Nanobody edits against a Saprospiraceae thioredoxin family protein

How do you cover a surface that mixes aromatic rings, loop backbone and charged helix side chains? Covering the rings can pay, but a polar group buried along the way loses its water and needs a new partner. That is the problem this thioredoxin family protein from a Saprospiraceae bacterium poses for a 120-residue nanobody. All structures and binding changes here are computational predictions, not observations.

Target: MRIFILTLFLVVNFISCSKDNNSDNPTSTQLNIINSLNDFDSRIAKGVTLAFFHATWCSKCATQRPEVEGLISDSELQSVFFCEVDYEKNANIVSKYEVFGFPTILLIKDGQVKHTLVGSNNKKADIKQLLKSL

Starting nanobody: QVQLQESGGGLVQPGGSLRLSCAASGSGFGVKEMGWYRQAPGKQREQVATINSDGSTKYADSVKGRFTISRDNAKNTVYLQMNSLKPEDTAVYYCNALAPLPSGEYRISWGQGTQVTVSS

Predicted starting complex, target first:
Amino acid sequence: MRIFILTLFLVVNFISCSKDNNSDNPTSTQLNIINSLNDFDSRIAKGVTLAFFHATWCSKCATQRPEVEGLISDSELQSVFFCEVDYEKNANIVSKYEVFGFPTILLIKDGQVKHTLVGSNNKKADIKQLLKSL
Amino acid sequence: QVQLQESGGGLVQPGGSLRLSCAASGSGFGVKEMGWYRQAPGKQREQVATINSDGSTKYADSVKGRFTISRDNAKNTVYLQMNSLKPEDTAVYYCNALAPLPSGEYRISWGQGTQVTVSS
């Protein structure tokens, strides 16, 4: 009787730990997290992408983020891939795509950077208009 | 508009030591963070060590205990003391600096890189 209780608790704990889902769920209102240059290059190769470049300690990045995140649920932008690139984890991406400051937004079509939006004063409506033009 | 001047790279035998220096110059703001990164042939650039203006440091696991980053605030210079060098430490080493702008945004500056070669 006591052995079955121990086995049940162990199984439940392992199932709970192993059920941590990838946060890249497309129905999320969060930006997709980029983990490597190879992942970034493959994901931007086709279609339209918004890539938000930031550092977690950057206060102006925190100011810009709501304007970007507010676009994710927009019904006209559902084909757009929305992602974020953390500088401290992805210095190679920052270097390759010549991002020289934070916050920065890259608007990308078929692997090519079409617009570079620097600073924290980029408004949701203006970003949307640029995305729709791609 | 931070400008970076790197020095101290070269050829060294396994088990040897090198000290890299990176001097930051330019008008304007203080530097929040300086760091060393490296890129070996055919590999992605990786963080080696960083030091904040408050003196706090981070190291890649592969260099802990062998490399020491330090900062001379009076000279706006960061150093990387590299001890017990191994052939796998062979790479181009890049310095960078993060400086705040008056707007509160950050500007990144990179050096041109300095070659470190560990070979017998």

Numbering runs sequentially along each chain, with no antibody scheme. Edited residues always belong to the nanobody. Each design is built on and compared with the reference, the best sequence so far, initially the starting one.

Design 1. The edits are Glu33 to Leu in CDR1 and Ser56 to Arg in CDR2. Glu33 sits near the target's like-charged Glu88, while Ser56 has no lasting contact. Predicted affinity increases greatly, and both edits enter the reference. Leu33 packs against the target's Tyr87 and Glu88, and nearby framework contacts rearrange. Arg56 finds no steady partner, so the likeliest explanation is that nonpolar packing replaces repulsion, although the edits are not tested separately.

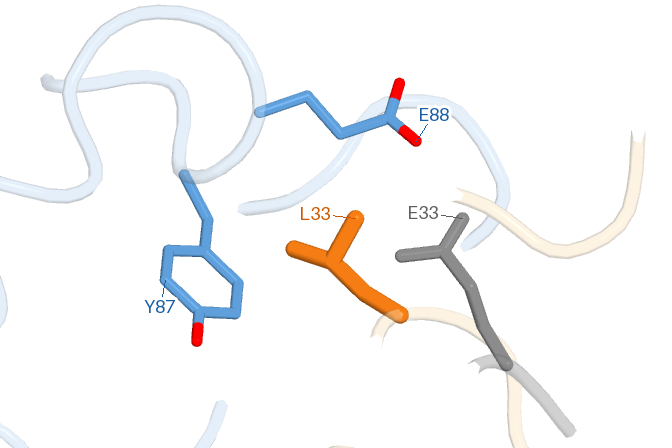
Glu33 to Leu, with the old side chain in gray, the new one in orange and the target's Tyr87 and Glu88 in blue. Throughout, dashed lines are the polar contacts of just the one model drawn; the text counts only contacts that most of the models share.

Design 2. Lys32 to His in CDR1 comes with Ile108 to Phe in CDR3. Lys32 lies against the target's Trp57; Ile108 touches its Tyr87, Phe100 and Phe102 and makes a backbone hydrogen bond with Phe100. The pair is predicted to be very harmful and is dropped. His32 keeps the packing and adds a hydrogen bond to Trp57, and Phe108 keeps the isoleucine's partners. These contacts don't explain the loss, though the framework does let go of some packing on the target's Asn92 and Ser95.

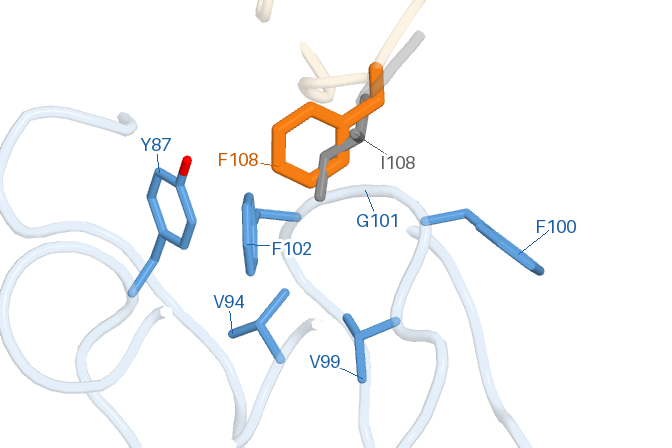
Ile108 to Phe among the target's Tyr87, Val94 and Val99 through Phe102.

Design 3. Both edits are in CDR2: Thr50 to Tyr and Arg56 to Val. Thr50 only grazes the target's Ala91, and Arg56 has no regular partner. This is predicted to boost binding clearly, and both edits are carried forward. Tyr50 hydrogen bonds to the target's Glu88, while Val56 makes no lasting contact. In the framework, Gln47 gains a backbone hydrogen bond to the target's Asn92, and Trp110 settles against its Phe100. Tyrosine probably supplies the reach that threonine lacks.

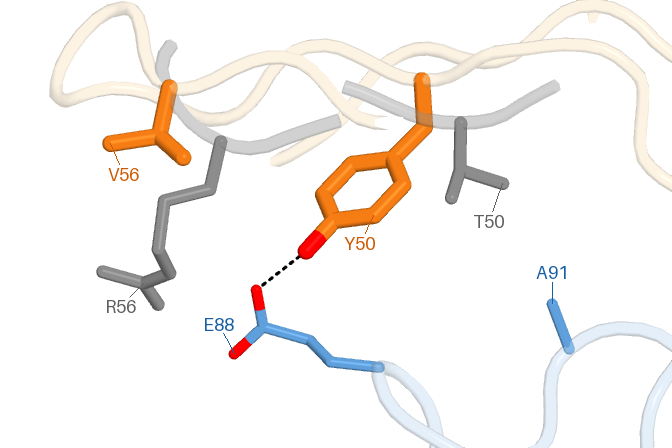
Thr50 to Tyr and Arg56 to Val, shown with the target's Glu88 and Ala91.

Design 4. Lys32 to His and Ile108 to Phe return on the updated reference, where Lys32 still touches the target's Trp57 and Ile108 its Tyr87, Phe100 and Phe102. The design scores far below the reference in the model and is set aside. No reliable bound structure emerges, so there are no contacts to interpret, but the pair has now fared badly in both backgrounds.

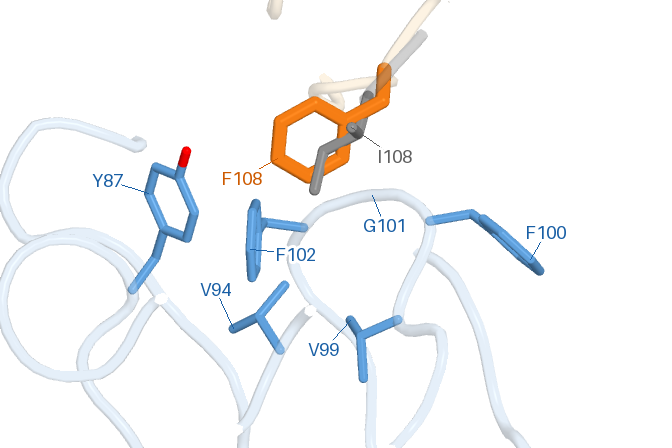
Position 108, Ile to Phe, with the target's Tyr87, Val94 and Val99 through Phe102.

Design 5. Ser53 to Thr in CDR2 is paired with Glu105 to Asp in CDR3. Ser53 has no stable contact, whereas Glu105 packs on the target's Lys60 and Gly119 and hydrogen bonds to Ser120, including its backbone. Predicted affinity decreases sharply, so neither edit stays. Thr53 is likewise unengaged, and Asp105 merely brushes the surface. Aspartate has the same charge but one less methylene, which suggests that reach matters here.

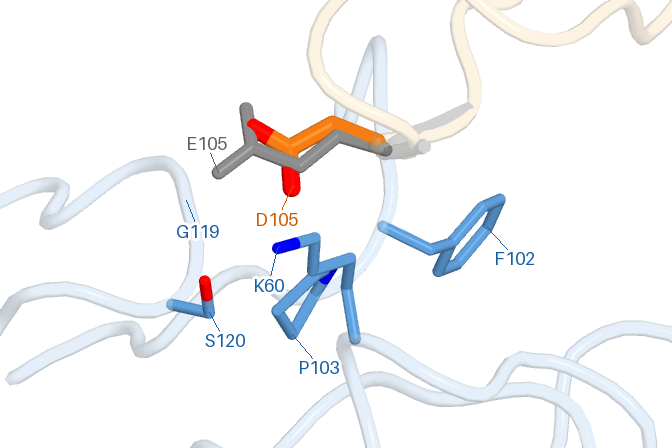
Glu105 to Asp near the target's Lys60, Phe102, Pro103, Gly119 and Ser120.

Design 6. Here Leu33 to Glu accompanies Ile108 to Phe. In the reference, Leu33 rests on the target's Trp57, Tyr87 and Glu88, and Ile108 on its Tyr87, Phe100 and Phe102. The combination is predicted to diminish binding greatly and is discarded. Glu33 hydrogen bonds to Tyr87 but brings negative charge back beside Glu88, and the nanobody's Asn96 loses its own bond to Tyr87. Phe108 additionally reaches the target's Val94. Repulsion plausibly contributes, though the phenylalanine may too.

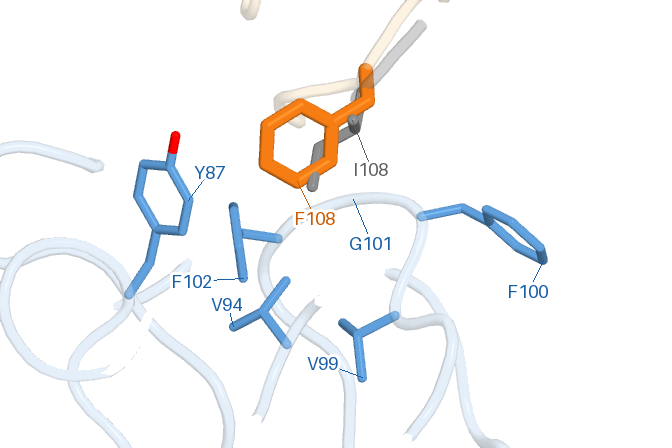
Ile108 to Phe beside the target's Tyr87, Val94, Phe100 and Phe102.

Design 7. CDR3 receives Tyr106 to Trp and Ile108 to Tyr. Tyr106 packs on the target's Trp57, Cys58 and Phe102 and pairs backbones with Phe102, as Ile108 does with Phe100 while lying among the aromatic rings. The model scores this far below the reference, which stands. Trp106 now pairs with Phe100 instead, and Tyr108 moves over to the target's Tyr87, Ala91 and Val94. The larger rings seem to push the loop out of its original register.

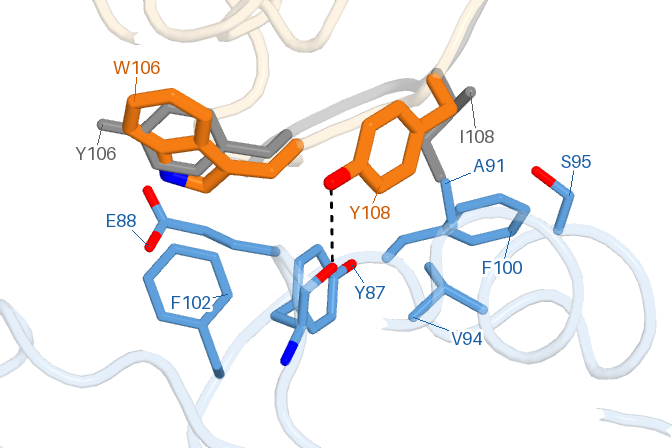
Tyr106 to Trp and Ile108 to Tyr, with the old binder overlaid on the new pose, near the target's Tyr87, Ala91, Val94, Phe100 and Phe102.

Design 8. This one combines Glu105 to Asp, at the residue bonded to the target's Ser120, with Ile108 to Phe, at the residue against its Tyr87, Phe100 and Phe102. A large decrease in affinity is predicted, and the reference is unchanged. Asp105 retains only packing on the target's Gly119, again apparently too short to bond. Phe108 keeps the isoleucine's contacts, so its share of the loss is unclear.

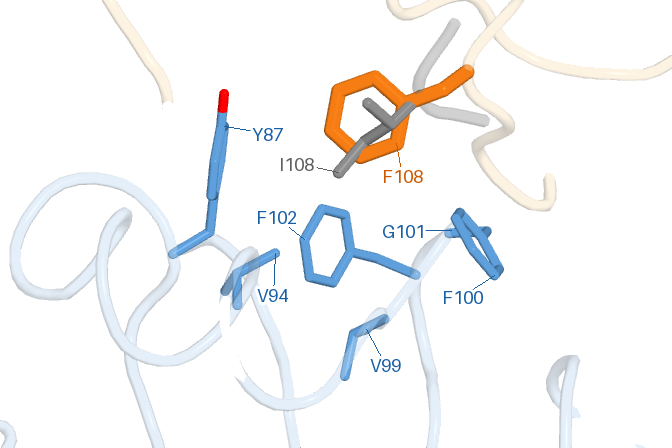
Ile108 to Phe with the target's Tyr87, Val94 and loop residues Val99 through Phe102.

Design 9. Leu33 to Glu and Tyr50 to Thr restore the starting residues at both positions. Leu33 covers the target's Trp57, Tyr87 and Glu88, and Tyr50 bonds to Glu88. The reversal is predicted to be strongly harmful and is not kept. Glu33 again bonds to Tyr87 in place of the nanobody's Asn96 and sits near the like charge, while Thr50 has no steady contact. Since Val56 remains, this supports the joint value of Leu33 and Tyr50.

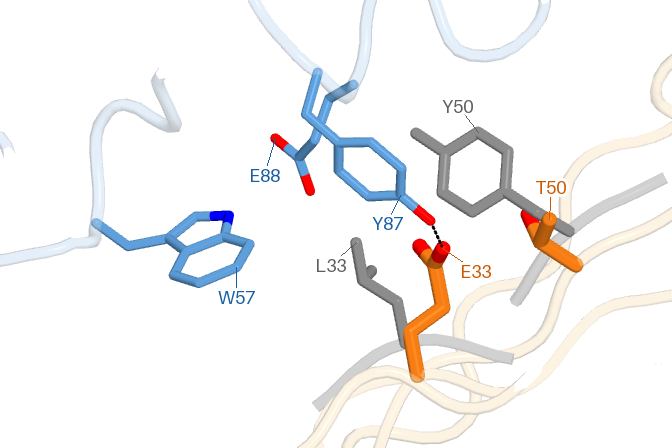
Leu33 to Glu and Tyr50 to Thr beside the target's Trp57, Tyr87 and Glu88.

Design 10. The edits are Tyr50 to Phe, at the hydrogen bond to the target's Glu88, and Tyr106 to Gln, against its Trp57, Cys58 and Phe102. Predicted affinity decreases steeply, and both are left behind. Phe50 touches Glu88 but has no hydroxyl to offer it. Gln106 keeps the tyrosine's partners and backbone bond, though a flexible amide probably covers this nonpolar patch less well. Either edit could be responsible.

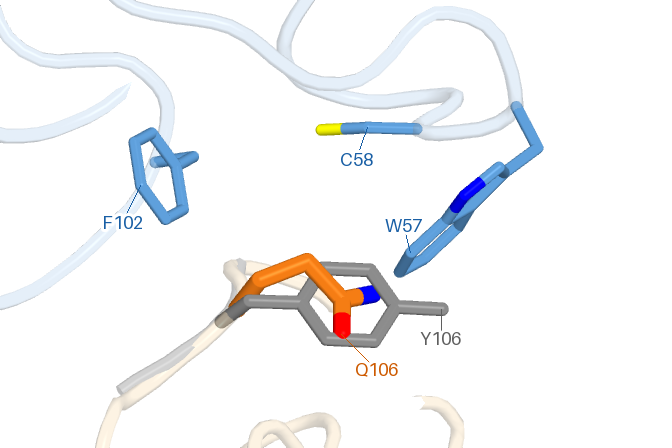
Tyr106 to Gln against the target's Trp57, Cys58 and Phe102.

Design 11. Tyr50 to Phe now goes with Asn96 to Leu in CDR3. The old residues hydrogen bond to the target's Glu88 and Tyr87, respectively. In the prediction, the design scores far below the reference and goes no further. Its placement on the target is too uncertain to read. Neither new side chain can hydrogen bond, so stranded polar groups are one possible cause.

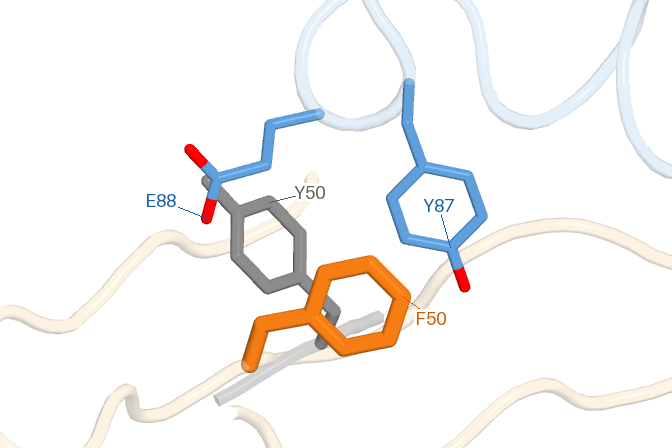
Tyr50 to Phe with the target's Tyr87 and Glu88.

Design 12. Next come Lys32 to Ile and, in CDR3, Arg107 to Gln. Lys32 leans on the target's Trp57, and Arg107 only skims its Phe100, Gly101 and Val118. Together they are predicted to diminish binding severely, and the reference holds. The model gives no trustworthy complex, and the light original contacts don't explain so large an effect.

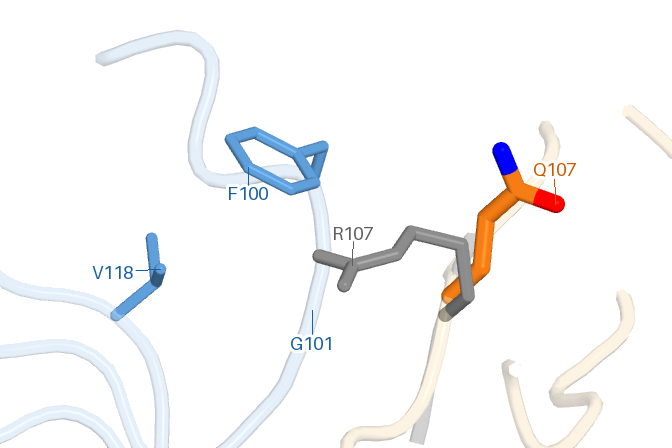
Arg107 to Gln near the target's Phe100, Gly101 and Val118.

Design 13. Tyr50 to Leu and Asn96 to Arg replace the hydrogen bond partners of the target's Glu88 and Tyr87. These edits are predicted to be highly harmful and are dropped. No dependable binding mode is found. On chemical grounds, leucine cannot bond to a carboxylate, and arginine may be too long for asparagine's place.

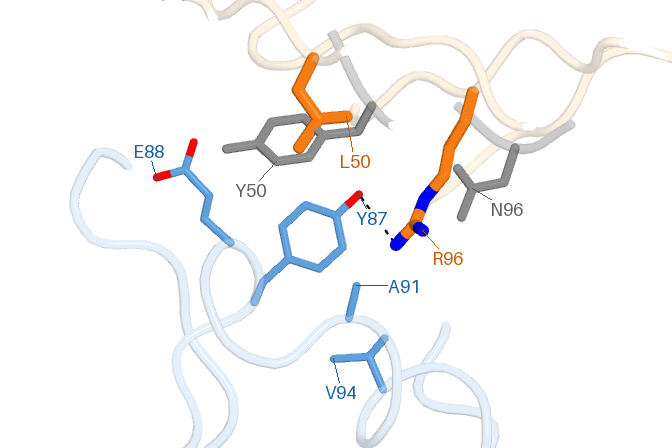
Tyr50 to Leu and Asn96 to Arg, with the target's Tyr87, Glu88, Ala91 and Val94.

Design 14. Asn52 to Tyr in CDR2 joins Arg107 to Tyr. Asn52 makes glancing contact with the target's Glu88, as Arg107 does with its Phe100, Gly101 and Val118. The computed result scores far below the reference, so neither is retained. Tyr52 packs on Glu88 and hydrogen bonds to it, while Tyr107 remains peripheral. The framework's Gln47 loses its hold on the target's Ala91 and Asn92, but the cause of the drop is uncertain.

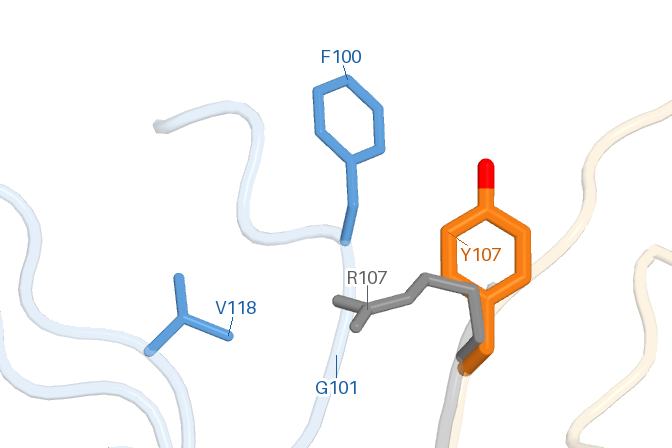
Arg107 to Tyr alongside the target's Phe100, Gly101 and Val118.

Design 15. Leu98 to Ala and Glu105 to Phe both lie in CDR3. Leu98 touches the target's Trp57, Tyr87 and Phe102; Glu105 touches its Lys60 and Gly119 and bonds to Ser120. Predicted affinity decreases greatly, and the edits are discarded. Ala98 no longer reaches Trp57. Phe105 spreads over the target's Phe100 through Pro103, Val118 and Gly119 but makes no bond to Ser120. The added packing apparently cannot offset what is lost.

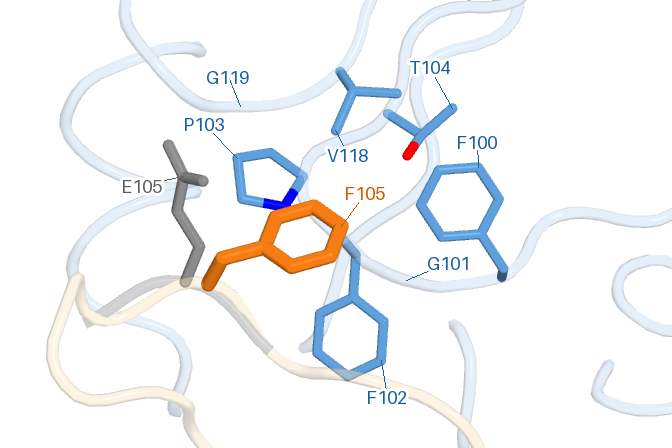
Glu105 to Phe near the target's Phe100 through Thr104, Val118 and Gly119.

The best overall is design 3, which differs from the start by Glu33 to Leu, Thr50 to Tyr and Ser56 to Val. Its interface is confidently modelled, and it is predicted to bind far better than the starting nanobody.

Final nanobody: QVQLQESGGGLVQPGGSLRLSCAASGSGFGVKLMGWYRQAPGKQREQVAYINSDGVTKYADSVKGRFTISRDNAKNTVYLQMNSLKPEDTAVYYCNALAPLPSGEYRISWGQGTQVTVSS

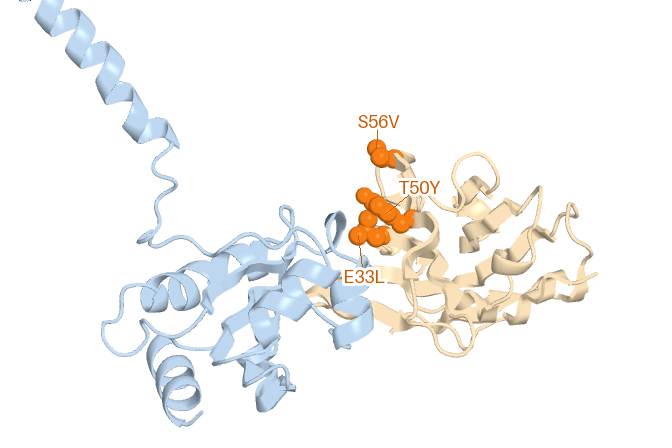
The final complex, with the target pale blue, the nanobody pale orange and side chains that differ from the start as orange spheres.

So what does this target want? Edits always came in pairs, so individual preferences are inferences. Around the target's Tyr87 and Glu88, the predictions favor a neutral, nonpolar Leu33 and hydrogen bonding from Tyr50 and Asn96. Against its Trp57, Tyr87, Phe100 and Phe102, they favor aliphatic Leu98 and Ile108 plus aromatic Tyr106, with the last two pairing along the target's backbone. Glu105 provides a polar side chain long enough to reach the target's Ser120, while the framework rests on the helix around its Ala91 and Ser95. Position 56 shows no direct role.

The predictions argue against negative charge at nanobody position 33, losing the hydroxyl at 50, shortening 105 or making it nonpolar, and putting an aromatic ring at 108. They also favor leaving Lys32 and Arg107 alone, though the contacts do not show why.